# An antibody Fv against a bacterial glutaredoxin family protein

The target was a glutaredoxin family protein from bacteria: MTGSPHITFVTRDRCSICEDLHERVLAHTKRLGIDVVTVDVDTDPALLERYGHTVPVLLRADGTVLAAGRVSTPSLLVALVAAKRSNR

The starting Fv, VH then VL, with each chain numbered sequentially: VH: QVQLVQSGAEVKKPGASVKVSCKASGYNIILYGMNWVRQAPGQGLEWMGWIIIAVNSANYAQKVQGRVTMTADTSTSTAYMDLRSLRSDDTAVYYCARGIDLRDIYINKGMDVWGQGTTVTVSS VL: DIVMTQTPLSLSVTPGQPASISCKSSQSLVRFRGRQLLYWYLQKPGQPPQLLIYEASNRASGVPDRFSGSGSGTDFTLKISRVEAEDVGIYYCMQQFQLPFTFGQGTKVEIK

Structure prediction before any mutation:
Amino acid sequence: MTGSPHITFVTRDRCSICEDLHERVLAHTKRLGIDVVTVDVDTDPALLERYGHTVPVLLRADGTVLAAGRVSTPSLLVALVAAKRSNR
Amino acid sequence: QVQLVQSGAEVKKPGASVKVSCKASGYNIILYGMNWVRQAPGQGLEWMGWIIIAVNSANYAQKVQGRVTMTADTSTSTAYMDLRSLRSDDTAVYYCARGIDLRDIYINKGMDVWGQGTTVTVSS
Amino acid sequence: DIVMTQTPLSLSVTPGQPASISCKSSQSLVRFRGRQLLYWYLQKPGQPPQLLIYEASNRASGVPDRFSGSGSGTDFTLKISRVEAEDVGIYYCMQQFQLPFTFGQGTKVEIK
Repeated sequence: MTGSPHITFVTRDRCSICEDLHERVLAHTKRLGIDVVTVDVDTDPALLERYGHTVPVLLRADGTVLAAGRVSTPSLLVALVAAKRSNR
Repeated sequence: QVQLVQSGAEVKKPGASVKVSCKASGYNIILYGMNWVRQAPGQGLEWMGWIIIAVNSANYAQKVQGRVTMTADTSTSTAYMDLRSLRSDDTAVYYCARGIDLRDIYINKGMDVWGQGTTVTVSS
Repeated sequence: DIVMTQTPLSLSVTPGQPASISCKSSQSLVRFRGRQLLYWYLQKPGQPPQLLIYEASNRASGVPDRFSGSGSGTDFTLKISRVEAEDVGIYYCMQQFQLPFTFGQGTKVEIK
């Protein structure tokens, strides 16, 4: 088996939908054994250019978008399970 | 224990390139940022840039923009800094330094672990 | 770029006496939730820098409690309550509020 996959949460300060999604991402990824790294779009000019208009964004390890914006918990779970399976 | 070990000293002529390696052990380099900082003889510290490996993002200081590429190889846990078109004022000790823990960005311990430094001498 | 200005640039201290180093930034370093992205490093002779203080006032692991950081906004201070021989070196403040990250000029501390 390969090691745990990672996903990246792209966020920004003072963003209530970012905070809400982040809490749900951390809770569900812990249960699924998925490593999560977080980056603040406003601390990295390259990330700001790429994602500044779309945060929050959840990325697969390959950098493709897994989920973005206001995401329901059912949709989030489908996305996270899919991300874990793609690491088979 | 966390450690960063850099490649050995280099002597180069103006116009050449140098590629410094920084091998990380004791932690997973994807989970942290990686900084490069240099120090010219008798001078202070100068940040050159950083890479966030998890998102393949690199940002460089304006002074070296266009001449530097920072990369990493996660399979060997090694970060690299490639500086091209060397000039005499690039003579310095080059450090890699571990950056922020991306698992908890609301605690930023700065550059908490440093490599031993790599002396690059550019002589005409 | 954020300019970091240290004073003094050189400090000669009688052993056992206190030392104080000032660092002023050209703009506020206060981030969301009041975090102050100001850092202190010590570079001992022949060594790489080592982290002393992170986010203005937190001691890094293994740093003796004679080192303390304080200040807010643009004015920051590193204090050493009783200077020891092992504290000799160059002290740098550094900001991570925005890129490029920038260091102060350094303060050389030596024992007289």

Every structure and every binding effect described here was computed by structure prediction; none was measured.

## CDR-H1 and CDR-H3 along target residues 35 to 40

The first variant carried VH L31H + I105W, and it scored above the starting design. In CDR-H1, L31 had made only slight contact with target V37, whereas H31 hydrogen-bonded to and packed against D35. In CDR-H3, I105 had packed on T38 alone; W105 covered T11, H22, T38 and D40. The broad aromatic side chain probably suited this wider patch, though the two mutations were not separated. VH I52 also came to pack on D44, and the backbone of A54 gained a hydrogen bond to H6. Both mutations were carried forward, making this variant the incumbent.

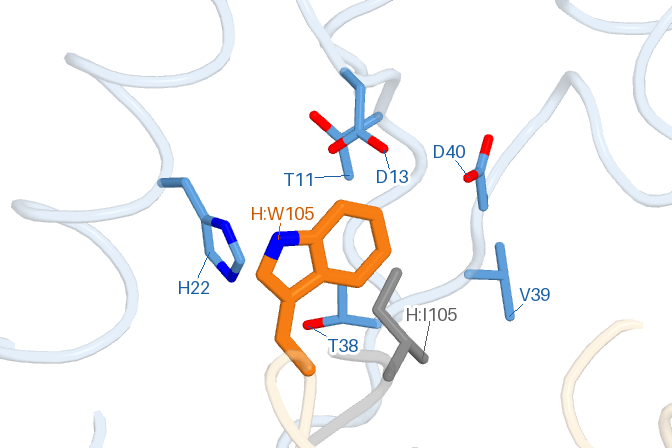
VH I105W, with the old side chain in gray, the new one in orange and target residues T11, D13, H22, T38, V39 and D40 in blue. These views use one predicted model apiece and draw its polar contacts as dashes; some don't hold up in repeat predictions, and the text doesn't count them.

## CDR-H2 near D44 and CDR-H3 near D35

The next variant tested VH I52M alone, in CDR-H2. It scored level with the incumbent, which was kept. I52 had packed on target V39 and D44; M52 held both contacts and added L47, while the backbone of VH V55 gained a hydrogen bond to target R50. Both side chains are hydrophobic and of similar size, which may be why the exchange was neutral.

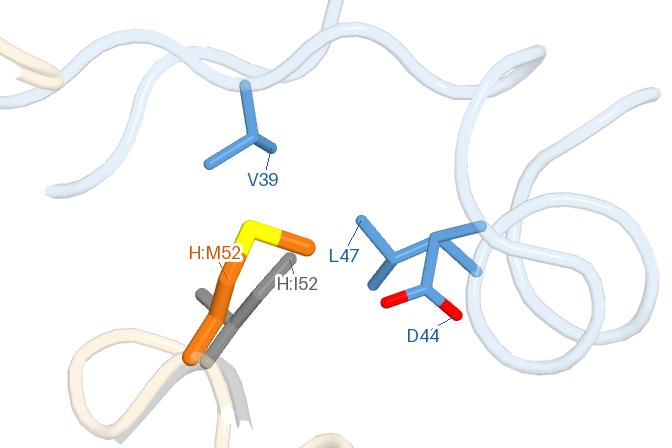
VH I52M beside target residues V39, D44 and L47.

VH H31L + L102I + M111F followed, and the variant fell far below the incumbent, which stayed in place. H31 had hydrogen-bonded to target D35, and leucine's side chain cannot do so. L102, in CDR-H3, had packed on V37 and V39 while its backbone paired with that of T38. M111 had made no lasting contact with the target. The model did not place the three new residues with confidence, so their contacts could not be read, nor the blame divided among them.

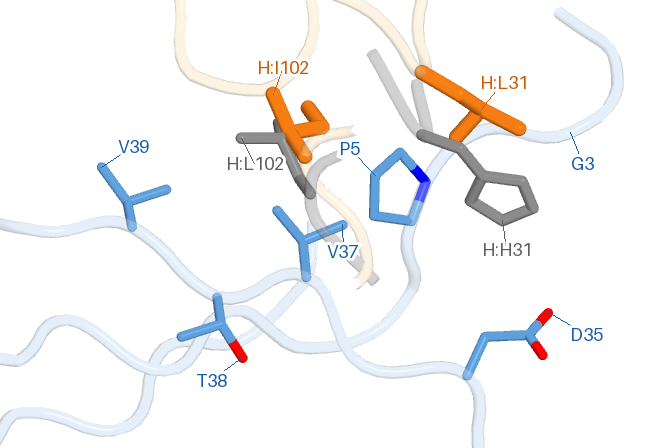
VH L102I and H31L, with target residues G3, P5, D35, V37, T38 and V39.

VH R103K, a single CDR-H3 mutation, gave stronger predicted binding than the incumbent. R103 had only grazed target V36 and V37, but K103 formed a salt bridge with D35 and its side chain hydrogen-bonded to the backbone of V36. Arginine and lysine are both positively charged, so charge alone did not explain the gain; the different size and shape of lysine may have let it engage D35. VH W105 also extended its packing to R12. K103 joined H31 and W105 in the new incumbent.

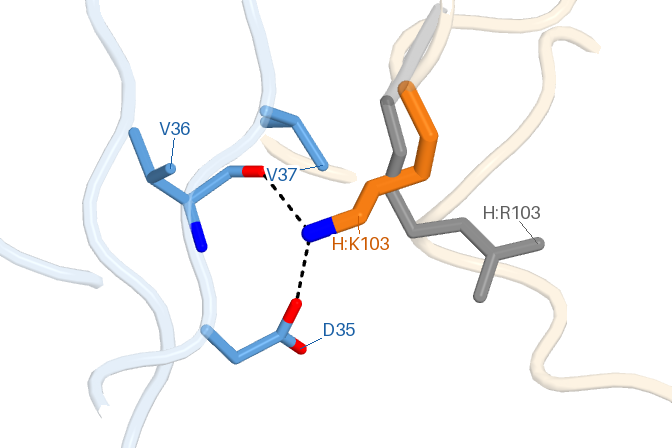
VH R103K near target residues D35, V36 and V37.

In the variant with VH S57D + W105R, predicted binding was far weaker, and neither mutation was kept. S57, in CDR-H2, had hydrogen-bonded to target D44, while W105 had packed across T11, R12, H22, T38 and D40. Neither replacement was confidently positioned. Putting an aspartate where serine had met D44 probably brought two negative charges together, but the share owed to losing the tryptophan remained unknown.

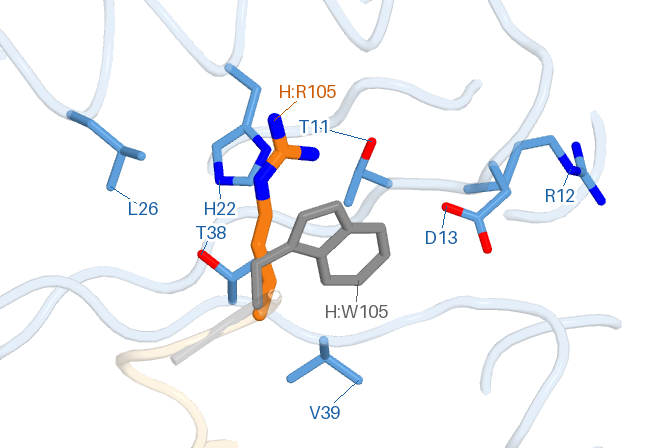
VH W105R laid onto the earlier design's pose, with target residues T11, R12, D13, H22, L26, T38 and V39.

## The D35 contact, the VL edge and the H6 pocket

A variant spanning both chains, VH K103N + VL R31N + L99I, scored far below the incumbent and was dropped. VH K103 had held target D35 through a salt bridge, VL R31 had come only lightly near D42, and VL L99 had packed on P45. None of the new side chains had a trustworthy position. Asparagine is neutral and could not have replaced lysine's salt bridge, a likely contributor, although the VL mutations may have mattered too.

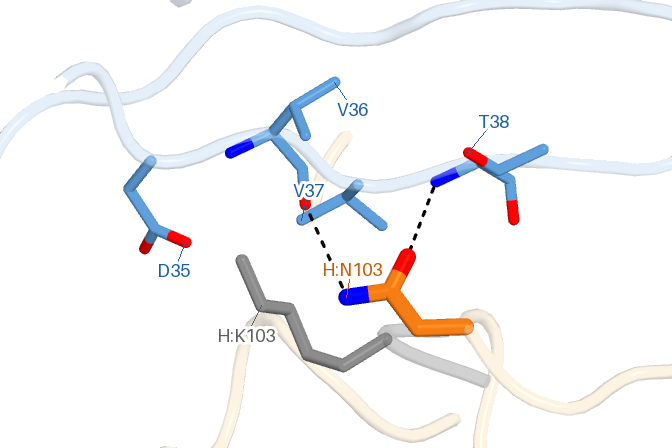
VH K103N with target residues D35, V36, V37 and T38.

VH V55L was then tried by itself in CDR-H2. Predicted binding was weaker than the incumbent's, and V55 was retained. Valine had packed on target T8; leucine kept that contact and reached L47 as well. Elsewhere, VH N59 stopped packing on P45. An added hydrophobic contact thus accompanied a lower score, and the contacts offered no clear explanation.

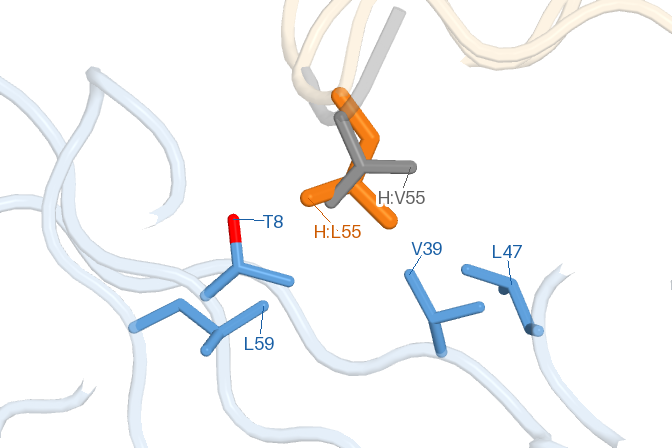
VH V55L facing target residues T8, V39, L47 and L59.

VH A54I, again a single CDR-H2 mutation, scored far below the incumbent, so A54 stayed. Alanine had packed on target H6 and hydrogen-bonded to it through its backbone. Isoleucine still packed on H6 and added V37, but the backbone hydrogen bond was gone. So were both contacts of VH H31 with D35 and the hydrogen bond from VH K103 to the backbone of V36. The larger side chain probably crowded this spot and disturbed its neighbors.

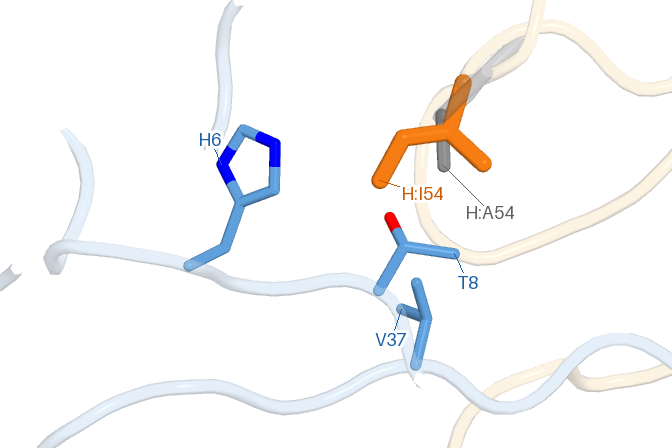
VH A54I with target residues H6, T8 and V37.

## CDR-H3 against V37 and V39, with CDR-L3 and CDR-L1 at the edge

The variant VH L102G + VL L99E showed weaker predicted binding than the incumbent, which was retained. VH G102 preserved the backbone pairing with target T38 but lost the packing on V37 and V39, as expected for a residue with no side chain. VL E99 made only passing contact with T43 and P45, where L99 had packed on P45. VH A54 gained packing on V37. How much each mutation cost could not be resolved.

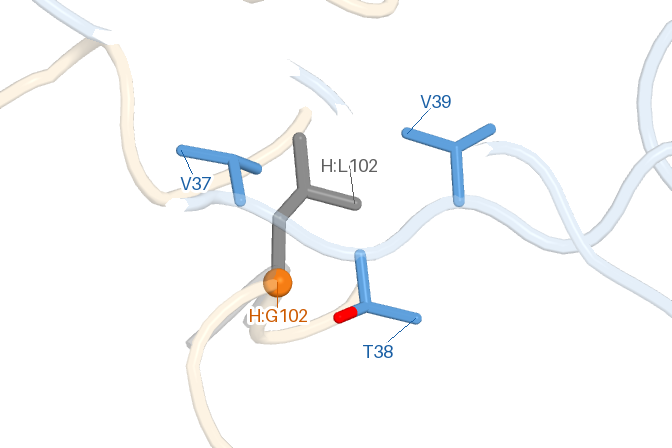
VH L102G beside target residues V37, T38 and V39.

VH I52T + L102D + W105Y came next and landed far below the incumbent; none of the three was kept. I52 had packed on target V39 and D44, L102 on V37 and V39, and W105 over the patch from T11 to D40. No reliable placement emerged for the replacements. A charged aspartate was probably a poor substitute for leucine against two valines, but threonine and the smaller aromatic tyrosine were changed in the same step.

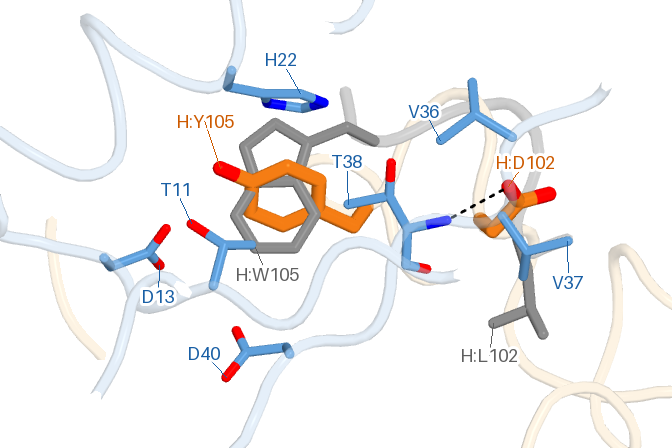
VH W105Y and L102D with target residues T11, D13, H22, V36, V37, T38 and D40.

VH I52M was then repeated, now in the incumbent carrying K103. It again made no real difference to the score, and I52 remained. Methionine packed on target V39 and D44 just as isoleucine had, this time without reaching L47. The result agreed with the earlier test: either hydrophobic side chain appeared to serve here.

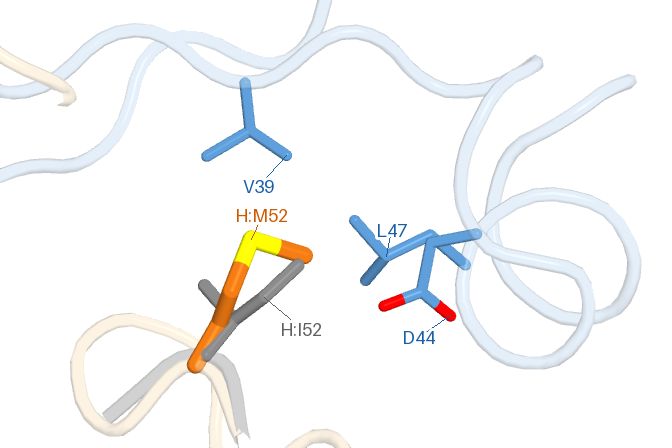
VH I52M, tested with K103 present, near target residues V39, D44 and L47.

With VH V55T + K103R + VL F32Y, the score dropped far below the incumbent's, and all three mutations were discarded. T55 only brushed target T8, V39, D44 and L47, where valine had packed on T8. R103 lost the salt bridge with D35 and the hydrogen bond to the V36 backbone, leaving light contacts. In CDR-L1, Y32 kept F32's packing on D13 and R14 and gained a hydrogen bond to E19. VH W105 no longer packed on R12. The lost D35 salt bridge probably contributed, although V55T was not tested apart from it.

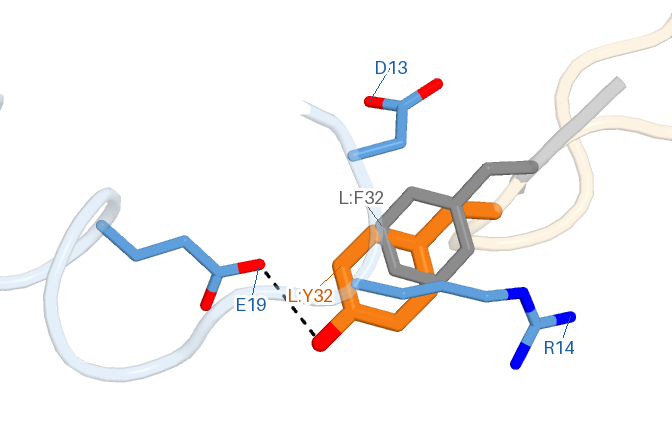
VL F32Y, from the variant with VH V55T and K103R, near target residues D13, R14 and E19.

VH N28T + VL F32Y left the score essentially unchanged, and the incumbent stood. N28, in CDR-H1, had lightly touched target D35; T28 made no lasting contact. VL Y32 packed on D13 and R14 as phenylalanine had, this time without a hydrogen bond to E19. Since both side chains are aromatic, they probably covered D13 and R14 in much the same way.

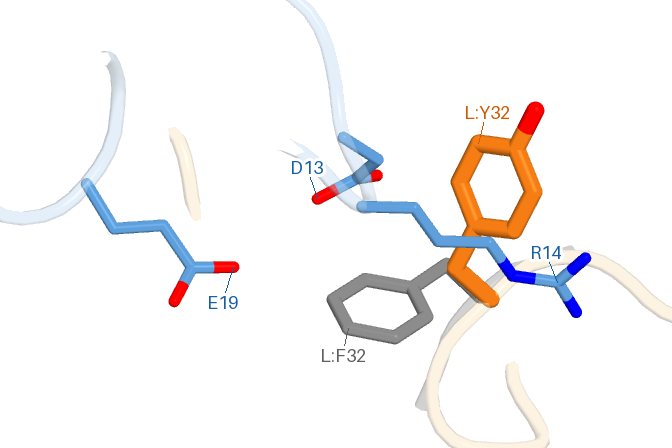
VL F32Y, from the variant with VH N28T, near target residues D13, R14 and E19.

## CDR-H1, CDR-H2 and CDR-L1 changed together

The variant VH G33I + V55L + VL F32G scored above the incumbent. VH I33, like G33 before it, had no steady contact with the target. VH L55 packed on T8 and L47, and VH I52 also gained packing on L47. Against that, VL G32 merely grazed D13 and R14, VH N59 no longer packed on P45, and the salt bridge between VL R33 and target E19 disappeared. V55L alone had scored lower in the same incumbent, so it could not be credited by itself, and the contacts did not explain the gain. All three mutations were carried forward in the new incumbent.

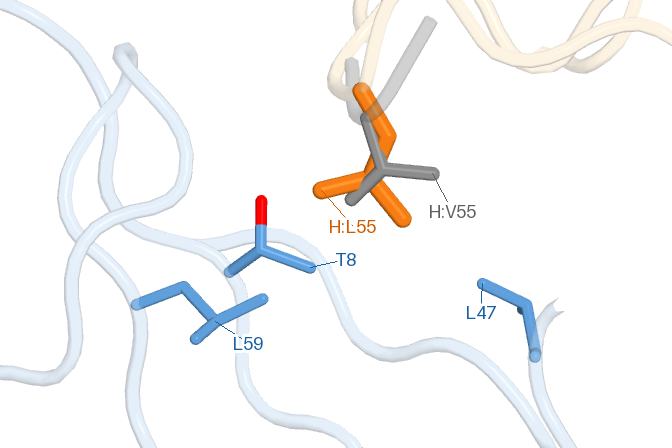
VH V55L, from the variant with VH G33I and VL F32G, near target residues T8, L47 and L59.

## CDR-H2 and CDR-H3 across H6, V37 and D44

VH A54I + L102I produced far weaker predicted binding, and the incumbent was kept. A54 had packed on and backbone-bonded to target H6; L102 had packed on V37 and V39. The model gave neither isoleucine a dependable position. A54I had been similarly costly alone, with added bulk the probable problem, so this result said little about L102I itself.

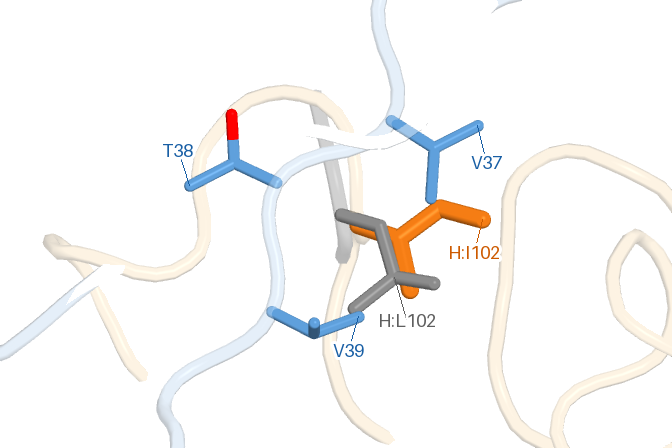
VH L102I, from the variant with VH A54I, near target residues V37, T38 and V39.

VH H31L + K103R + W105I scored far below the incumbent, which was unchanged. L31 touched target D35 and V37 only lightly, R103 did the same at V36, and I105 packed on T38 alone, giving up T11, R12, H22 and D40. Isoleucine's smaller, non-aromatic side chain probably could not cover the tryptophan's patch, but the contacts with D35 were lost in the same variant.

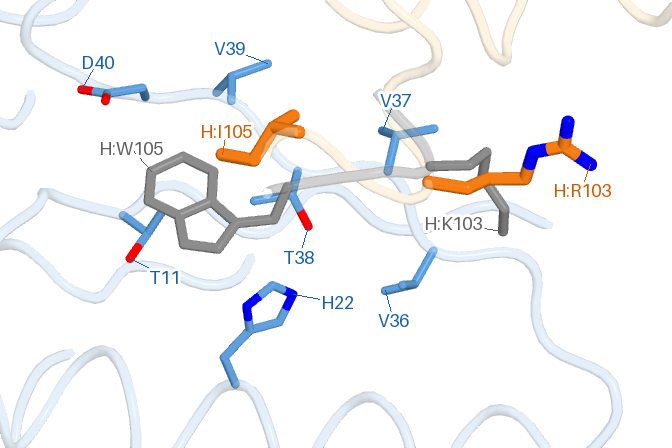
VH W105I and K103R with target residues T11, H22, V36, V37, T38, V39 and D40.

The variant VH I52F + N59Y + L102Y also fell far below the incumbent, and its mutations were rejected. I52 had packed on target L47, N59 had hydrogen-bonded to and packed on D44, and L102 had packed on V37 and V39. The new aromatic residues had no confidently modelled positions. All three were larger than the side chains they replaced, so crowding was a plausible cause, though not one that could be assigned to any single position.

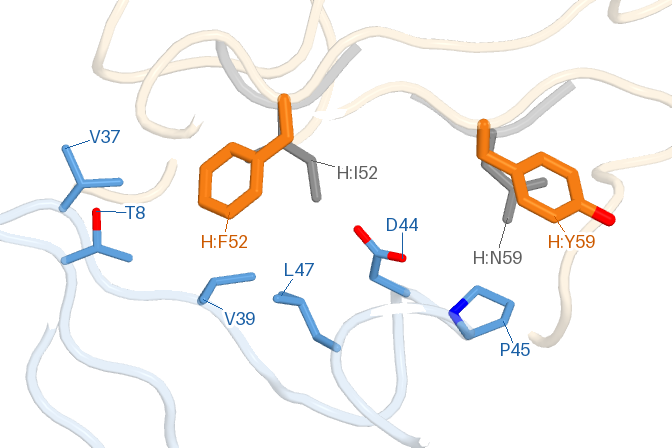
VH I52F and N59Y with target residues T8, V37, V39, D44, P45 and L47.

VH I52P + L102D + VL L99Q likewise gave far weaker predicted binding, leaving the incumbent in place. Before the change, VH I52 packed on target L47, VH L102 on V37 and V39, and VL L99 only skimmed T43 and P45. The replacements could not be located with confidence. Aspartate's charge was again probably unsuited to the two valines, with the effects of proline and glutamine unresolved.

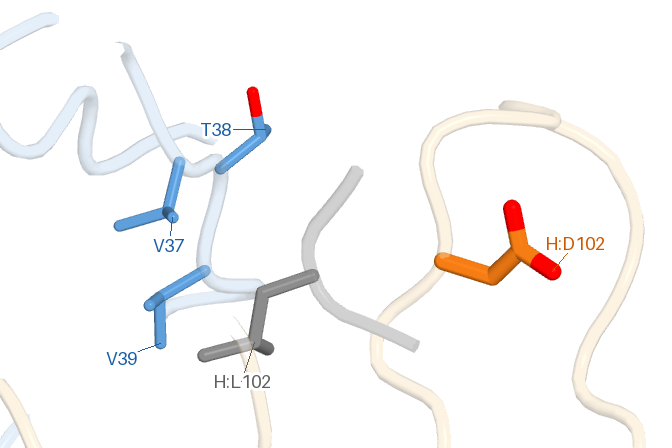
VH L102D laid onto the earlier design's pose, with target residues V37, T38 and V39.

## The resulting complex

The best design overall was the incumbent carrying VH L31H + G33I + V55L + R103K + I105W and VL F32G. It scored far above the starting design, and its predicted interface was confident.

The sequence of the best design, VH then VL: VH: QVQLVQSGAEVKKPGASVKVSCKASGYNIIHYIMNWVRQAPGQGLEWMGWIIIALNSANYAQKVQGRVTMTADTSTSTAYMDLRSLRSDDTAVYYCARGIDLKDWYINKGMDVWGQGTTVTVSS VL: DIVMTQTPLSLSVTPGQPASISCKSSQSLVRGRGRQLLYWYLQKPGQPPQLLIYEASNRASGVPDRFSGSGSGTDFTLKISRVEAEDVGIYYCMQQFQLPFTFGQGTKVEIK

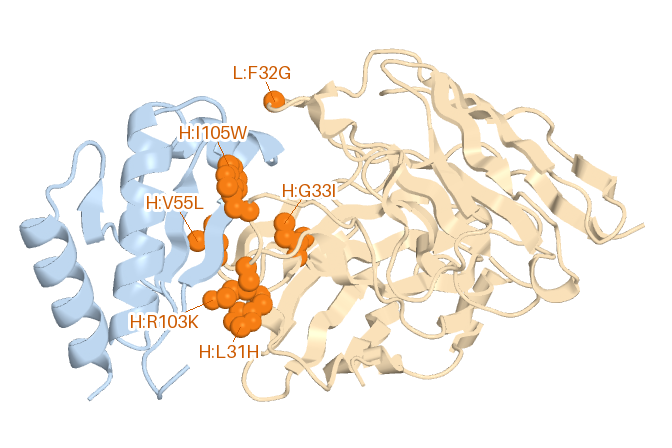
The whole final complex, with the target in pale blue, the binder in pale orange and the side chains that differ from the start shown as orange spheres.

## What this target wants from a binder

The predictions favor a VH-led interface centered on CDR-H3. Lysine at VH 103 has the clearest support: tested alone, it improved on arginine and gained a salt bridge with target D35. Arginine and asparagine scored poorly there later, though always beside other mutations. At VH 105, a broad aromatic side chain appears to suit the patch formed by T11, R12, H22, T38 and D40. Tryptophan arrived together with H31, and every variant that replaced it also changed something else, so its own contribution is likely but unproven. The same caution covers H31, whose polar side chain meets D35.

VH 102 favors leucine, which packs on V37 and V39. Glycine, aspartate, isoleucine and tyrosine all appeared in weaker variants, but never alone. A charge against those valines is best avoided.

In CDR-H2, position 54 should stay small: A54I was costly by itself. Position 52 accepts isoleucine or methionine beside the D44 and L47 region, while threonine, phenylalanine and proline appeared only in poor combinations. N59 is worth keeping for its hydrogen bond to D44, and a negative charge at position 57, near that aspartate, looks unwise; neither point was isolated. Position 55 depends on its surroundings, since leucine lowered the score alone yet belonged to the best design.

VL appears more permissive at position 32, where tyrosine was neutral alongside N28T and glycine was part of the best design. R33 forms a salt bridge with target D13 in the final model, but was never varied. Overall, the predictions favor positive charge at D35, hydrophobic packing on V37 and V39, aromatic cover near H22, and little added bulk beside H6.